# Designing a minibinder for Herbaspirillum GhoS

The target is GhoS from Herbaspirillum, the endoribonuclease antitoxin of a type V toxin-antitoxin system.

Target sequence: MNESYLVRVELHDAQWSHYETLHQQMARAGFSRAIRGDDGNLYQLPDATYTVQDSPASLQTVQNAAEAAARATGRKYGLISSNFKSASWNGLPIVPRSQRAA

Starting binder: DPADNDPRTRFQREKLREALAAGDYEMAGFYADVLARRLRSPAARRALIEVLERHPDRPELAATLERLRAQ

Predicted starting complex, target first:
Amino acid sequence: MNESYLVRVELHDAQWSHYETLHQQMARAGFSRAIRGDDGNLYQLPDATYTVQDSPASLQTVQNAAEAAARATGRKYGLISSNFKSASWNGLPIVPRSQRAA
Amino acid sequence: DPADNDPRTRFQREKLREALAAGDYEMAGFYADVLARRLRSPAARRALIEVLERHPDRPELAATLERLRAQ
């Protein structure tokens, strides 16, 4: 049974470059900084917020992958992972198709 | 296809290999699914299928293998 997951990370005592590392490490682990809406568009999530949608993995496995990415920054962090059935948002820009390639 | 061999894809293949070697089938399933969504060429997708078919009894890999075969 597949689930969708949202992960939020806060790095402690961090600068921009640490968040750049976080984004790269999360992307390498297969997390996206966007959420797919019912209209088929990708919407860019707020800072340090990530998804993996329609995944066969368990919550704990998603948590473990996200924590490995956060640890790679070398900073202390707070992190939450949750499954979701639905999500609602406002004020998120649409990701153009030309910007979806890594 | 460039995406099939970029650094992100190479990392994901390495993590899948490491997980399988360690018997960590939960994490192997995670990375197998990530790769299945990213790989574009028929040859790269077939290679992933062959890797997963070496572990036919693992339910953690089954959904991804079925999706790849249906592609």

All structures and outcomes here are computed predictions, judged at the binding interface, rather than measurements.

## The two contact helices

Problem: After changing phenylalanine 30 to leucine and valine 34 to alanine, both in binder helix 2, how does the mutant compare with the parent sequence, here the starting binder?

Solution: It is predicted to bind far worse. In the parent, Phe30 nestles among target Ala29, Phe31, Ala57, Thr61, Val62 and Ala65, while Val34 rests on target Gly30. The mutant has no reliable placement, possibly because smaller side chains underfill this largely hydrophobic patch.

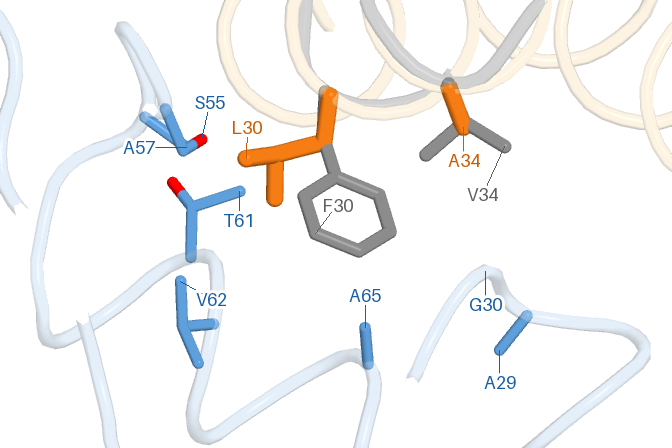
Phenylalanine 30 to leucine and valine 34 to alanine, overlaid on the parent's pose near target Ala29, Gly30 and Thr61, with old side chains gray, new ones orange and target residues blue. These views use one predicted model apiece and draw its polar contacts as dashes; the text goes by what most predictions agree on, which may be fewer bonds.

Problem: Does changing glutamine 12 to tryptophan, in helix 1, raise, lower or preserve binding?

Solution: It lowers predicted binding sharply. Gln12 hydrogen-bonds to the backbone of target Arg28. A bulky indole probably cannot reproduce that geometry, and the mutant's position becomes uncertain.

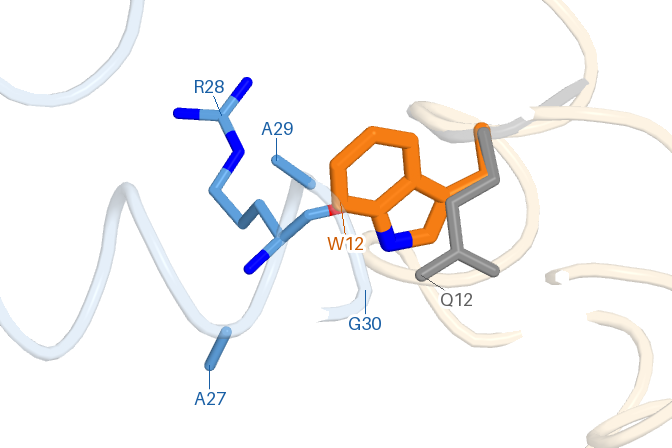
Glutamine 12 to tryptophan, overlaid on the parent's pose beside target Ala27 to Gly30.

Problem: Is phenylalanine 30 to leucine, on its own, an upgrade?

Solution: No, it is a predicted downgrade. Of the target residues surrounding the ring, Leu30 keeps only Thr61. Hydrophobicity alone seems insufficient without phenylalanine's reach and broad face.

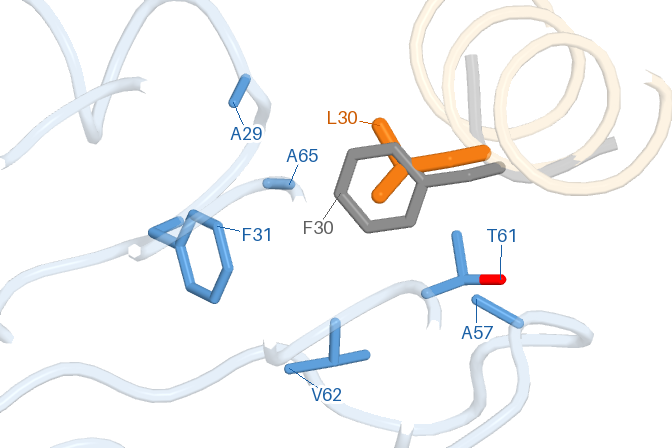
Phenylalanine 30 to leucine, among target Ala29, Phe31, Thr61 and Val62.

Problem: Is phenylalanine 30 to alanine a gain or a loss?

Solution: Seemingly a large loss in predicted binding. No dependable pose emerges, as might be expected when a methyl group replaces a ring that bridges target helices and loops.

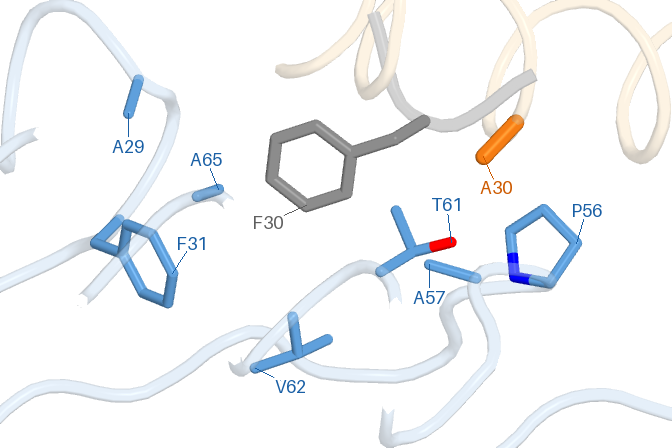
Phenylalanine 30 to alanine, near target Phe31, Ala57, Thr61 and Ala65.

Problem: Is it worth changing aspartate 33 to histidine and valine 34 to alanine, both in helix 2?

Solution: Probably, yes: a gain is predicted, and this mutant becomes the parent sequence. Asp33 rests against target Pro56. His33 keeps that contact, adds target Ser55 and hydrogen-bonds to the backbone of target Gln53, while Ala34 only grazes target Ala29 and Gly30.

The gain comes despite binder Arg37 losing its salt bridge and backbone hydrogen bond with target Asp54, and binder Met27 leaving target Asn64. A ring that both packs and hydrogen-bonds plausibly suits this strand edge, but neither change is tested alone.

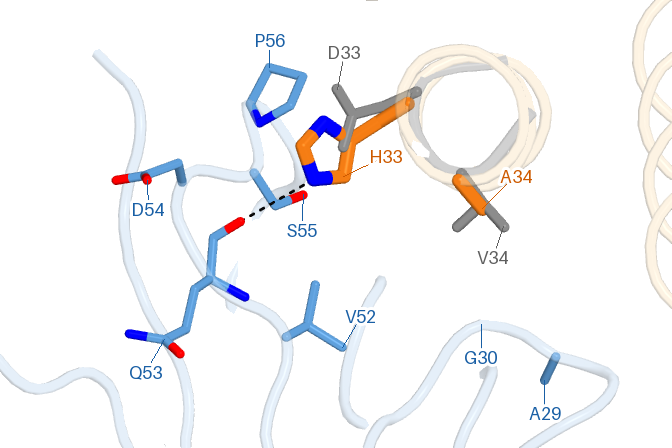
Aspartate 33 to histidine and valine 34 to alanine, beside target Ala29, Gly30 and Val52 to Pro56.

Problem: What is the verdict on glutamate 26 to aspartate, in helix 2?

Solution: It is predicted to be beneficial, and is carried forward. Glu26 hydrogen-bonds to target Thr61. Asp26 retains that partner, lies against target Ala57 and Ser58, and hydrogen-bonds to both the side chain and backbone of Ser58. The shorter carboxylate appears better placed for these donors at the start of a target helix.

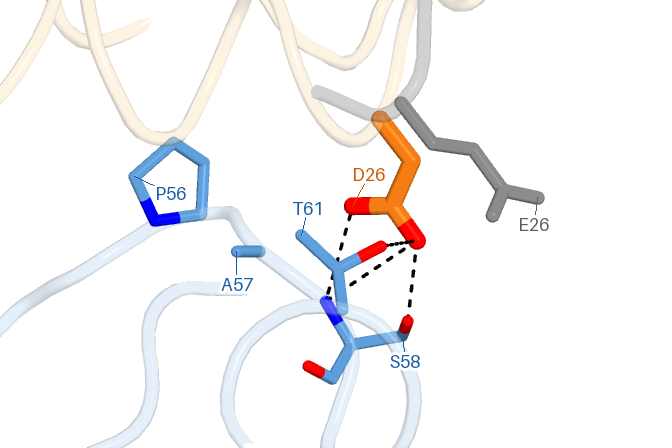
Glutamate 26 to aspartate, with target Pro56, Ala57, Ser58 and Thr61.

Problem: With arginine 8 to leucine in helix 1 and glycine 29 to proline in helix 2, how does binding compare with the parent sequence?

Solution: It is predicted to be far worse. Binder Arg8 lies along target Ala27 and Arg28, and binder Gly29 skims target Pro56, but the mutant cannot be placed with confidence. Leucine has less reach and proline tends to break helices, so either could be responsible.

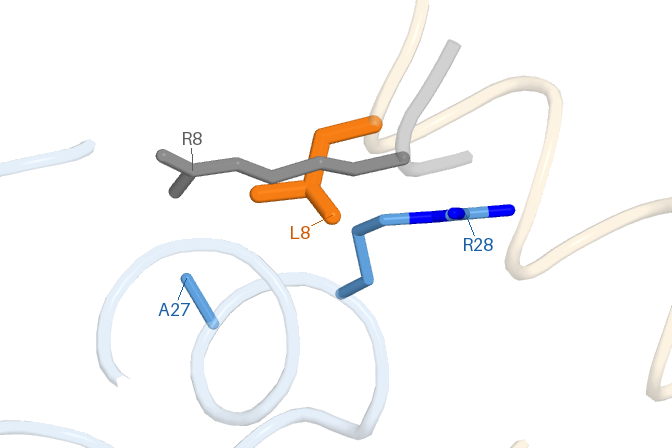
Arginine 8 to leucine, beside target Ala27 and Arg28.

## The rim and outlying positions

Problem: Do leucine 61 to phenylalanine and arginine 67 to tryptophan, in binder helix 4, raise, lower or preserve binding?

Solution: They roughly preserve predicted binding, and are not adopted. Binder position 61 makes no lasting contact in either form, and Trp67 gives up Arg67's faint touch on target Asn2 and Asp54. Neither ring finds a target surface to cover.

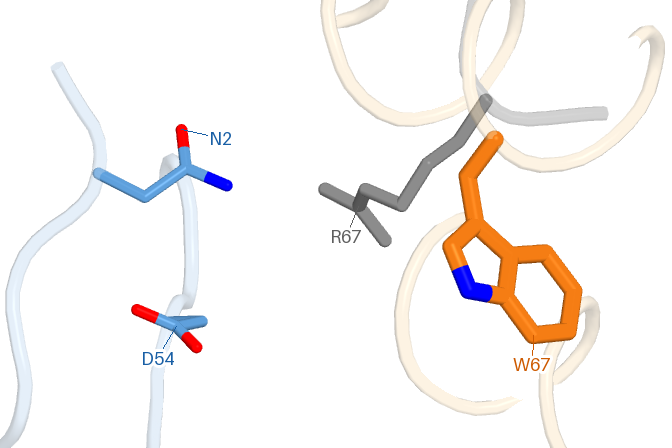
Arginine 67 to tryptophan, near target Asn2 and Asp54.

Problem: Is aspartate 26 to tryptophan, together with glutamate 60 to tryptophan in helix 4, an upgrade?

Solution: No, it is a steep predicted downgrade, with no trustworthy pose. The changes remove Asp26's hydrogen bonds to target Ser58 and Thr61 and replace Glu60, which brushes target Pro56. Lost polar pairing and added bulk may both contribute.

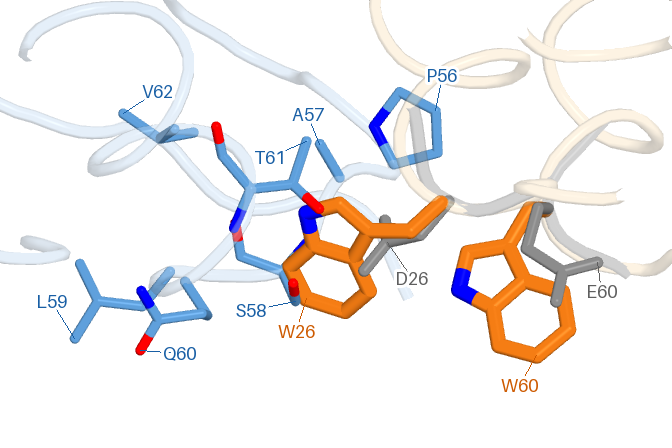
Aspartate 26 to tryptophan and glutamate 60 to tryptophan, overlaid on the parent's pose beside target Pro56 to Val62.

Problem: Are aspartate 1 to serine and alanine 3 to valine, in the binder's N-terminal loop, a gain or a loss?

Solution: Seemingly a gain in predicted binding, and both enter the parent sequence. Neither position touches the target consistently before or after, so contacts do not explain it.

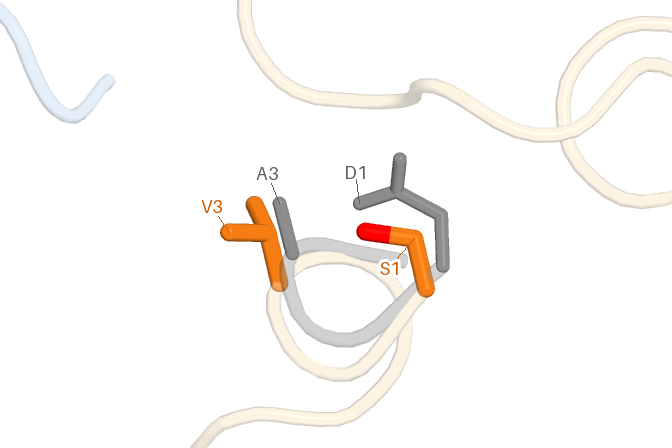
Aspartate 1 to serine and alanine 3 to valine, with no target residue close enough to draw.

Problem: Is it worth changing phenylalanine 11 to glutamine in helix 1, along with arginine 40 to phenylalanine in the loop after helix 2?

Solution: Probably not; binding is predicted to fall steeply. Gln11 still leans on target Arg28, as Phe11 does, and position 40 stays clear of the target, while binder Asp26 slips off target Ala57. An aromatic face may suit arginine better than an amide does, though the loop change could also matter.

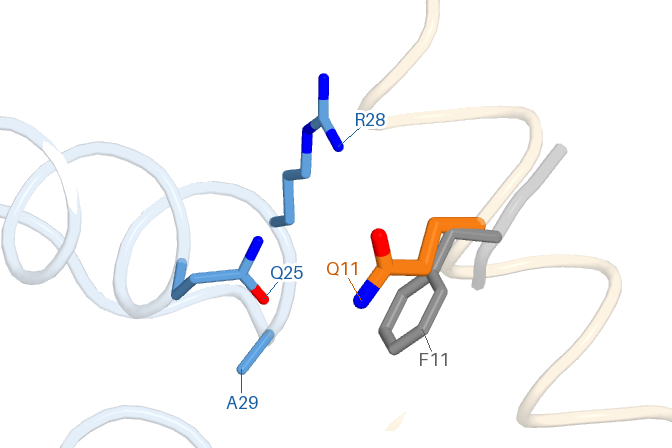
Phenylalanine 11 to glutamine, near target Gln25, Arg28 and Ala29.

## Helix 2 and its surroundings

Problem: What is the verdict on aspartate 26 to leucine?

Solution: It is predicted to be strongly detrimental. Leu26 makes only glancing contact with target Ser58 and Thr61, where Asp26 forms hydrogen bonds. Since the two side chains are similar in shape, the missing carboxylate is the likely cause.

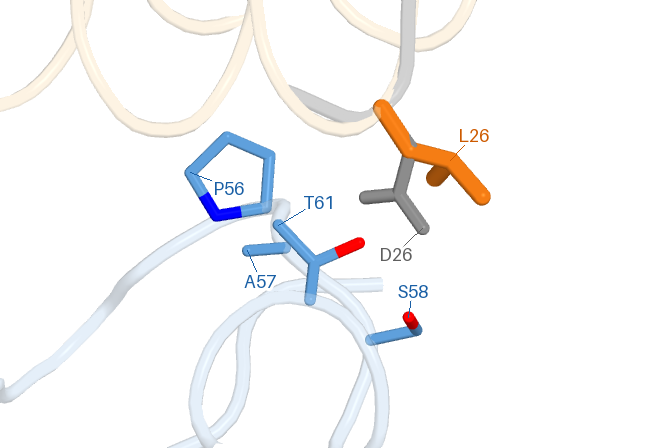
Aspartate 26 to leucine, with target Pro56, Ala57, Ser58 and Thr61.

Problem: After changing arginine 37 to leucine, late in helix 2, how does the mutant compare with the parent sequence?

Solution: It is predicted to bind comparably, and the parent stays. With its salt bridge already gone, Arg37 merely brushes target Gln53, so there is apparently little to lose. Leu37 makes no lasting contact, and binder His33 stops resting on target Asp54.

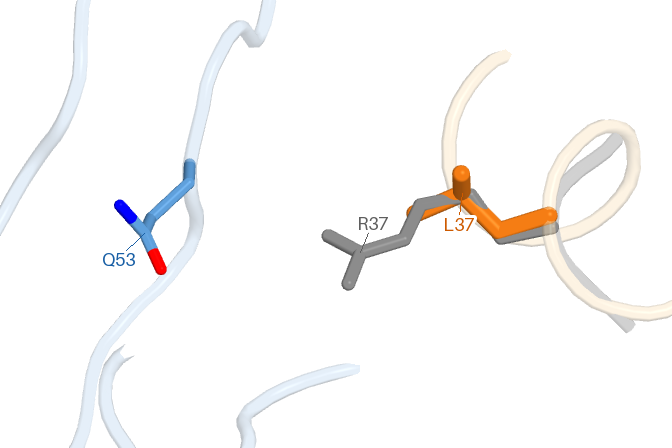
Arginine 37 to leucine, near target Gln53.

Problem: Do arginine 38 to leucine, in helix 2, and arginine 40 to tyrosine raise, lower or preserve binding?

Solution: They lower predicted binding greatly. Neither arginine holds a steady contact, and the only addition is Tyr40 grazing the target's terminal Ala102. That does not account for the drop, which might reflect altered charge or binder structure.

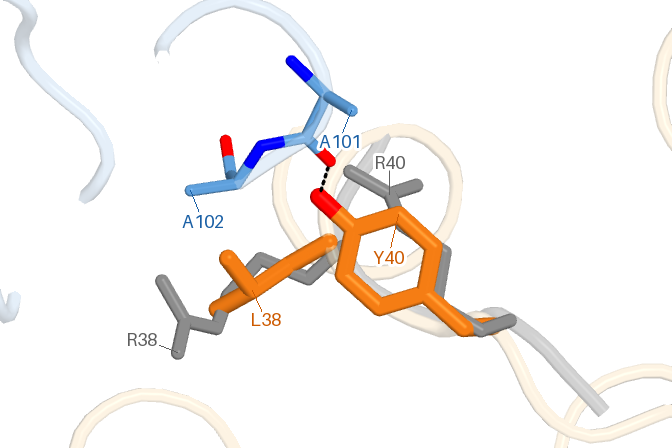
Arginine 38 to leucine and arginine 40 to tyrosine, near target Ala101 and Ala102.

Problem: Is glutamate 60 to lysine, in helix 4, an upgrade?

Solution: No, it is a predicted downgrade. Glu60's light touch on target Pro56 disappears, while binder Arg67 settles against target Asn2. These small shifts explain little, and the charge reversal may be the cause.

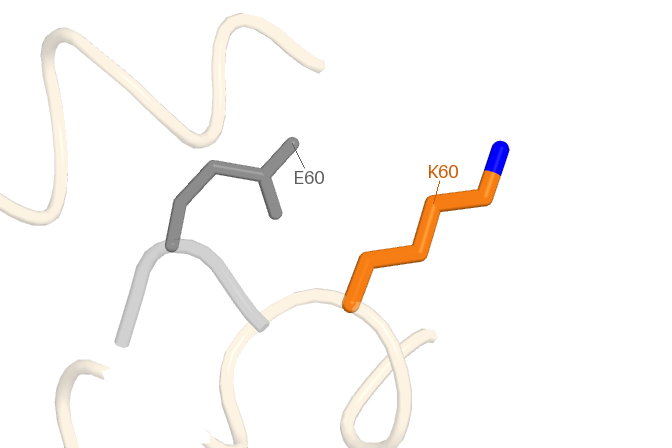
Glutamate 60 to lysine, with the parent overlaid on the new pose and no target residue close enough to draw.

Problem: Are phenylalanine 30 to tyrosine and alanine 34 to glutamate a gain or a loss?

Solution: Seemingly a large loss in predicted binding. Tyr30 hydrogen-bonds to the backbone of target Ala29 and keeps Ala57, Thr61 and Ala65, but loses the parent's contacts with target Phe31, Val52 and Val62. Glu34 only skims target Ala29, Gly30 and Val52.

Binder Arg8 and Arg37 gain hydrogen bonds to the target backbone and Met27 reaches target Ala65, but Asp26 lets go of target Ala57 and Ser58. Adding polar groups at a hydrophobic patch may shift the binder, although the two changes cannot be separated.

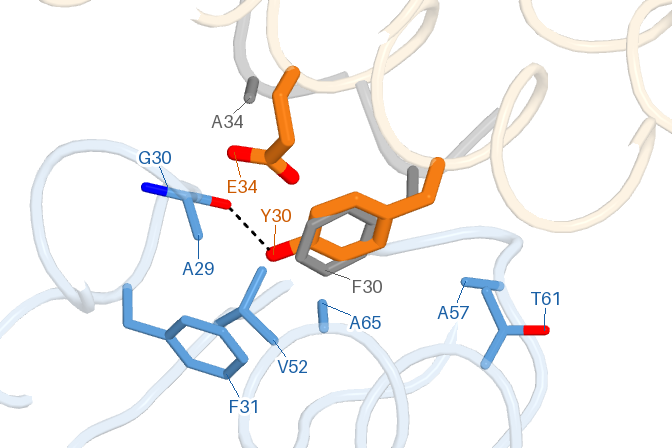
Phenylalanine 30 to tyrosine and alanine 34 to glutamate, among target Ala29, Phe31, Val52 and Thr61.

Problem: Is it worth combining arginine 38 to valine with glutamate 60 to lysine?

Solution: Probably not; a large fall is predicted. Neither new side chain engages the target, the touch on target Pro56 goes, and binder Arg8 leaves target Ala27. Lys60 alone costs less, which suggests that Val38, a poor helix former, adds to the damage.

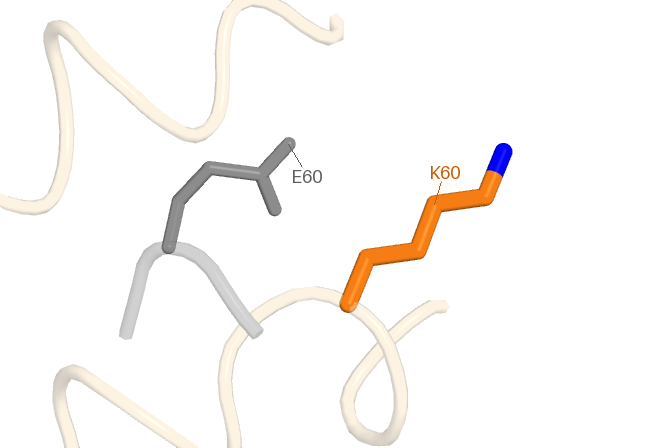
Glutamate 60 to lysine, with the parent overlaid on the new pose and no target residue near enough to show.

Problem: What is the verdict on phenylalanine 11 to arginine with phenylalanine 30 to leucine?

Solution: It is predicted to be severely detrimental, leaving the pose unresolved. Leu30 again removes the ring from the hydrophobic patch, and Arg11 may add repulsion where Phe11 rests on target Arg28.

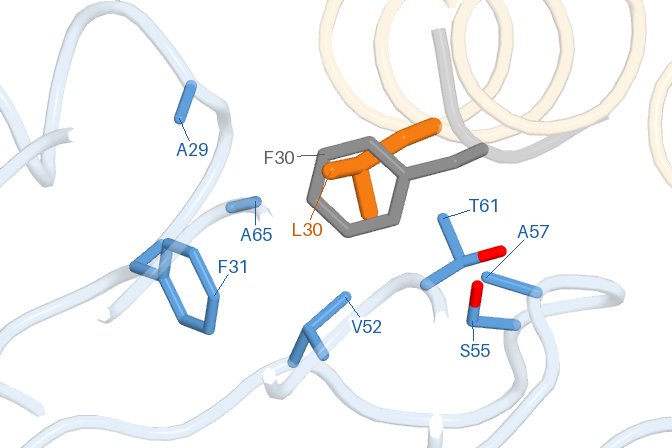
Phenylalanine 30 to leucine, near target Phe31, Val52, Ala57 and Thr61.

## The whole interface

The best design carries aspartate 1 to serine, alanine 3 to valine, glutamate 26 to aspartate, aspartate 33 to histidine and valine 34 to alanine. It is predicted to bind far better than the starting binder, with a confidently modelled interface.

Best sequence: SPVDNDPRTRFQREKLREALAAGDYDMAGFYAHALARRLRSPAARRALIEVLERHPDRPELAATLERLRAQ

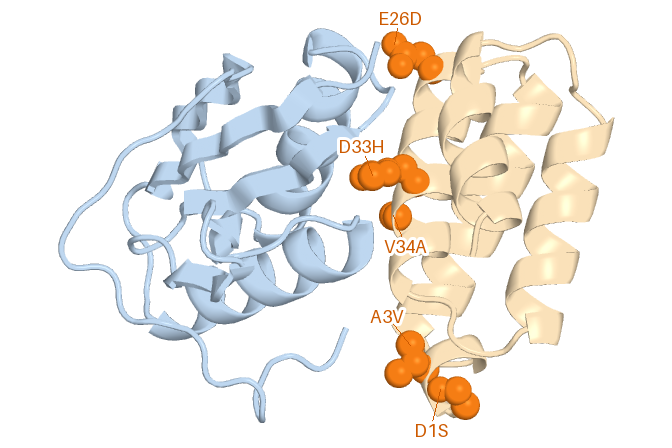
The final complex, with the target pale blue, the binder pale orange and side chains that differ from the start as orange spheres.

The predictions favor a binder centered on helix 2. Phe30 supplies a nonpolar aromatic ring for target Phe31, Val52, Ala57, Thr61, Val62 and Ala65, flanked by Met27 on target Thr61 and Tyr31 on target Ala29. Asp26 offers a short hydrogen-bond acceptor to target Ser58 and Thr61. His33, favored together with a small Ala34, lies along target Asp54 to Pro56 and hydrogen-bonds to the backbone of Gln53 and Asp54. In helix 1, long Arg8, aromatic Phe11 and polar Gln12 gather around target Arg28, though only Gln12 is tested alone.

The predictions argue against shrinking binder Phe30, making position 26 hydrophobic, enlarging Gln12 to tryptophan or reversing Glu60's charge. With less certainty, because the changes come in pairs, they also disfavor polar groups at 30 and 34, proline at 29, and replacing Arg8, Phe11, Arg38 or Arg40.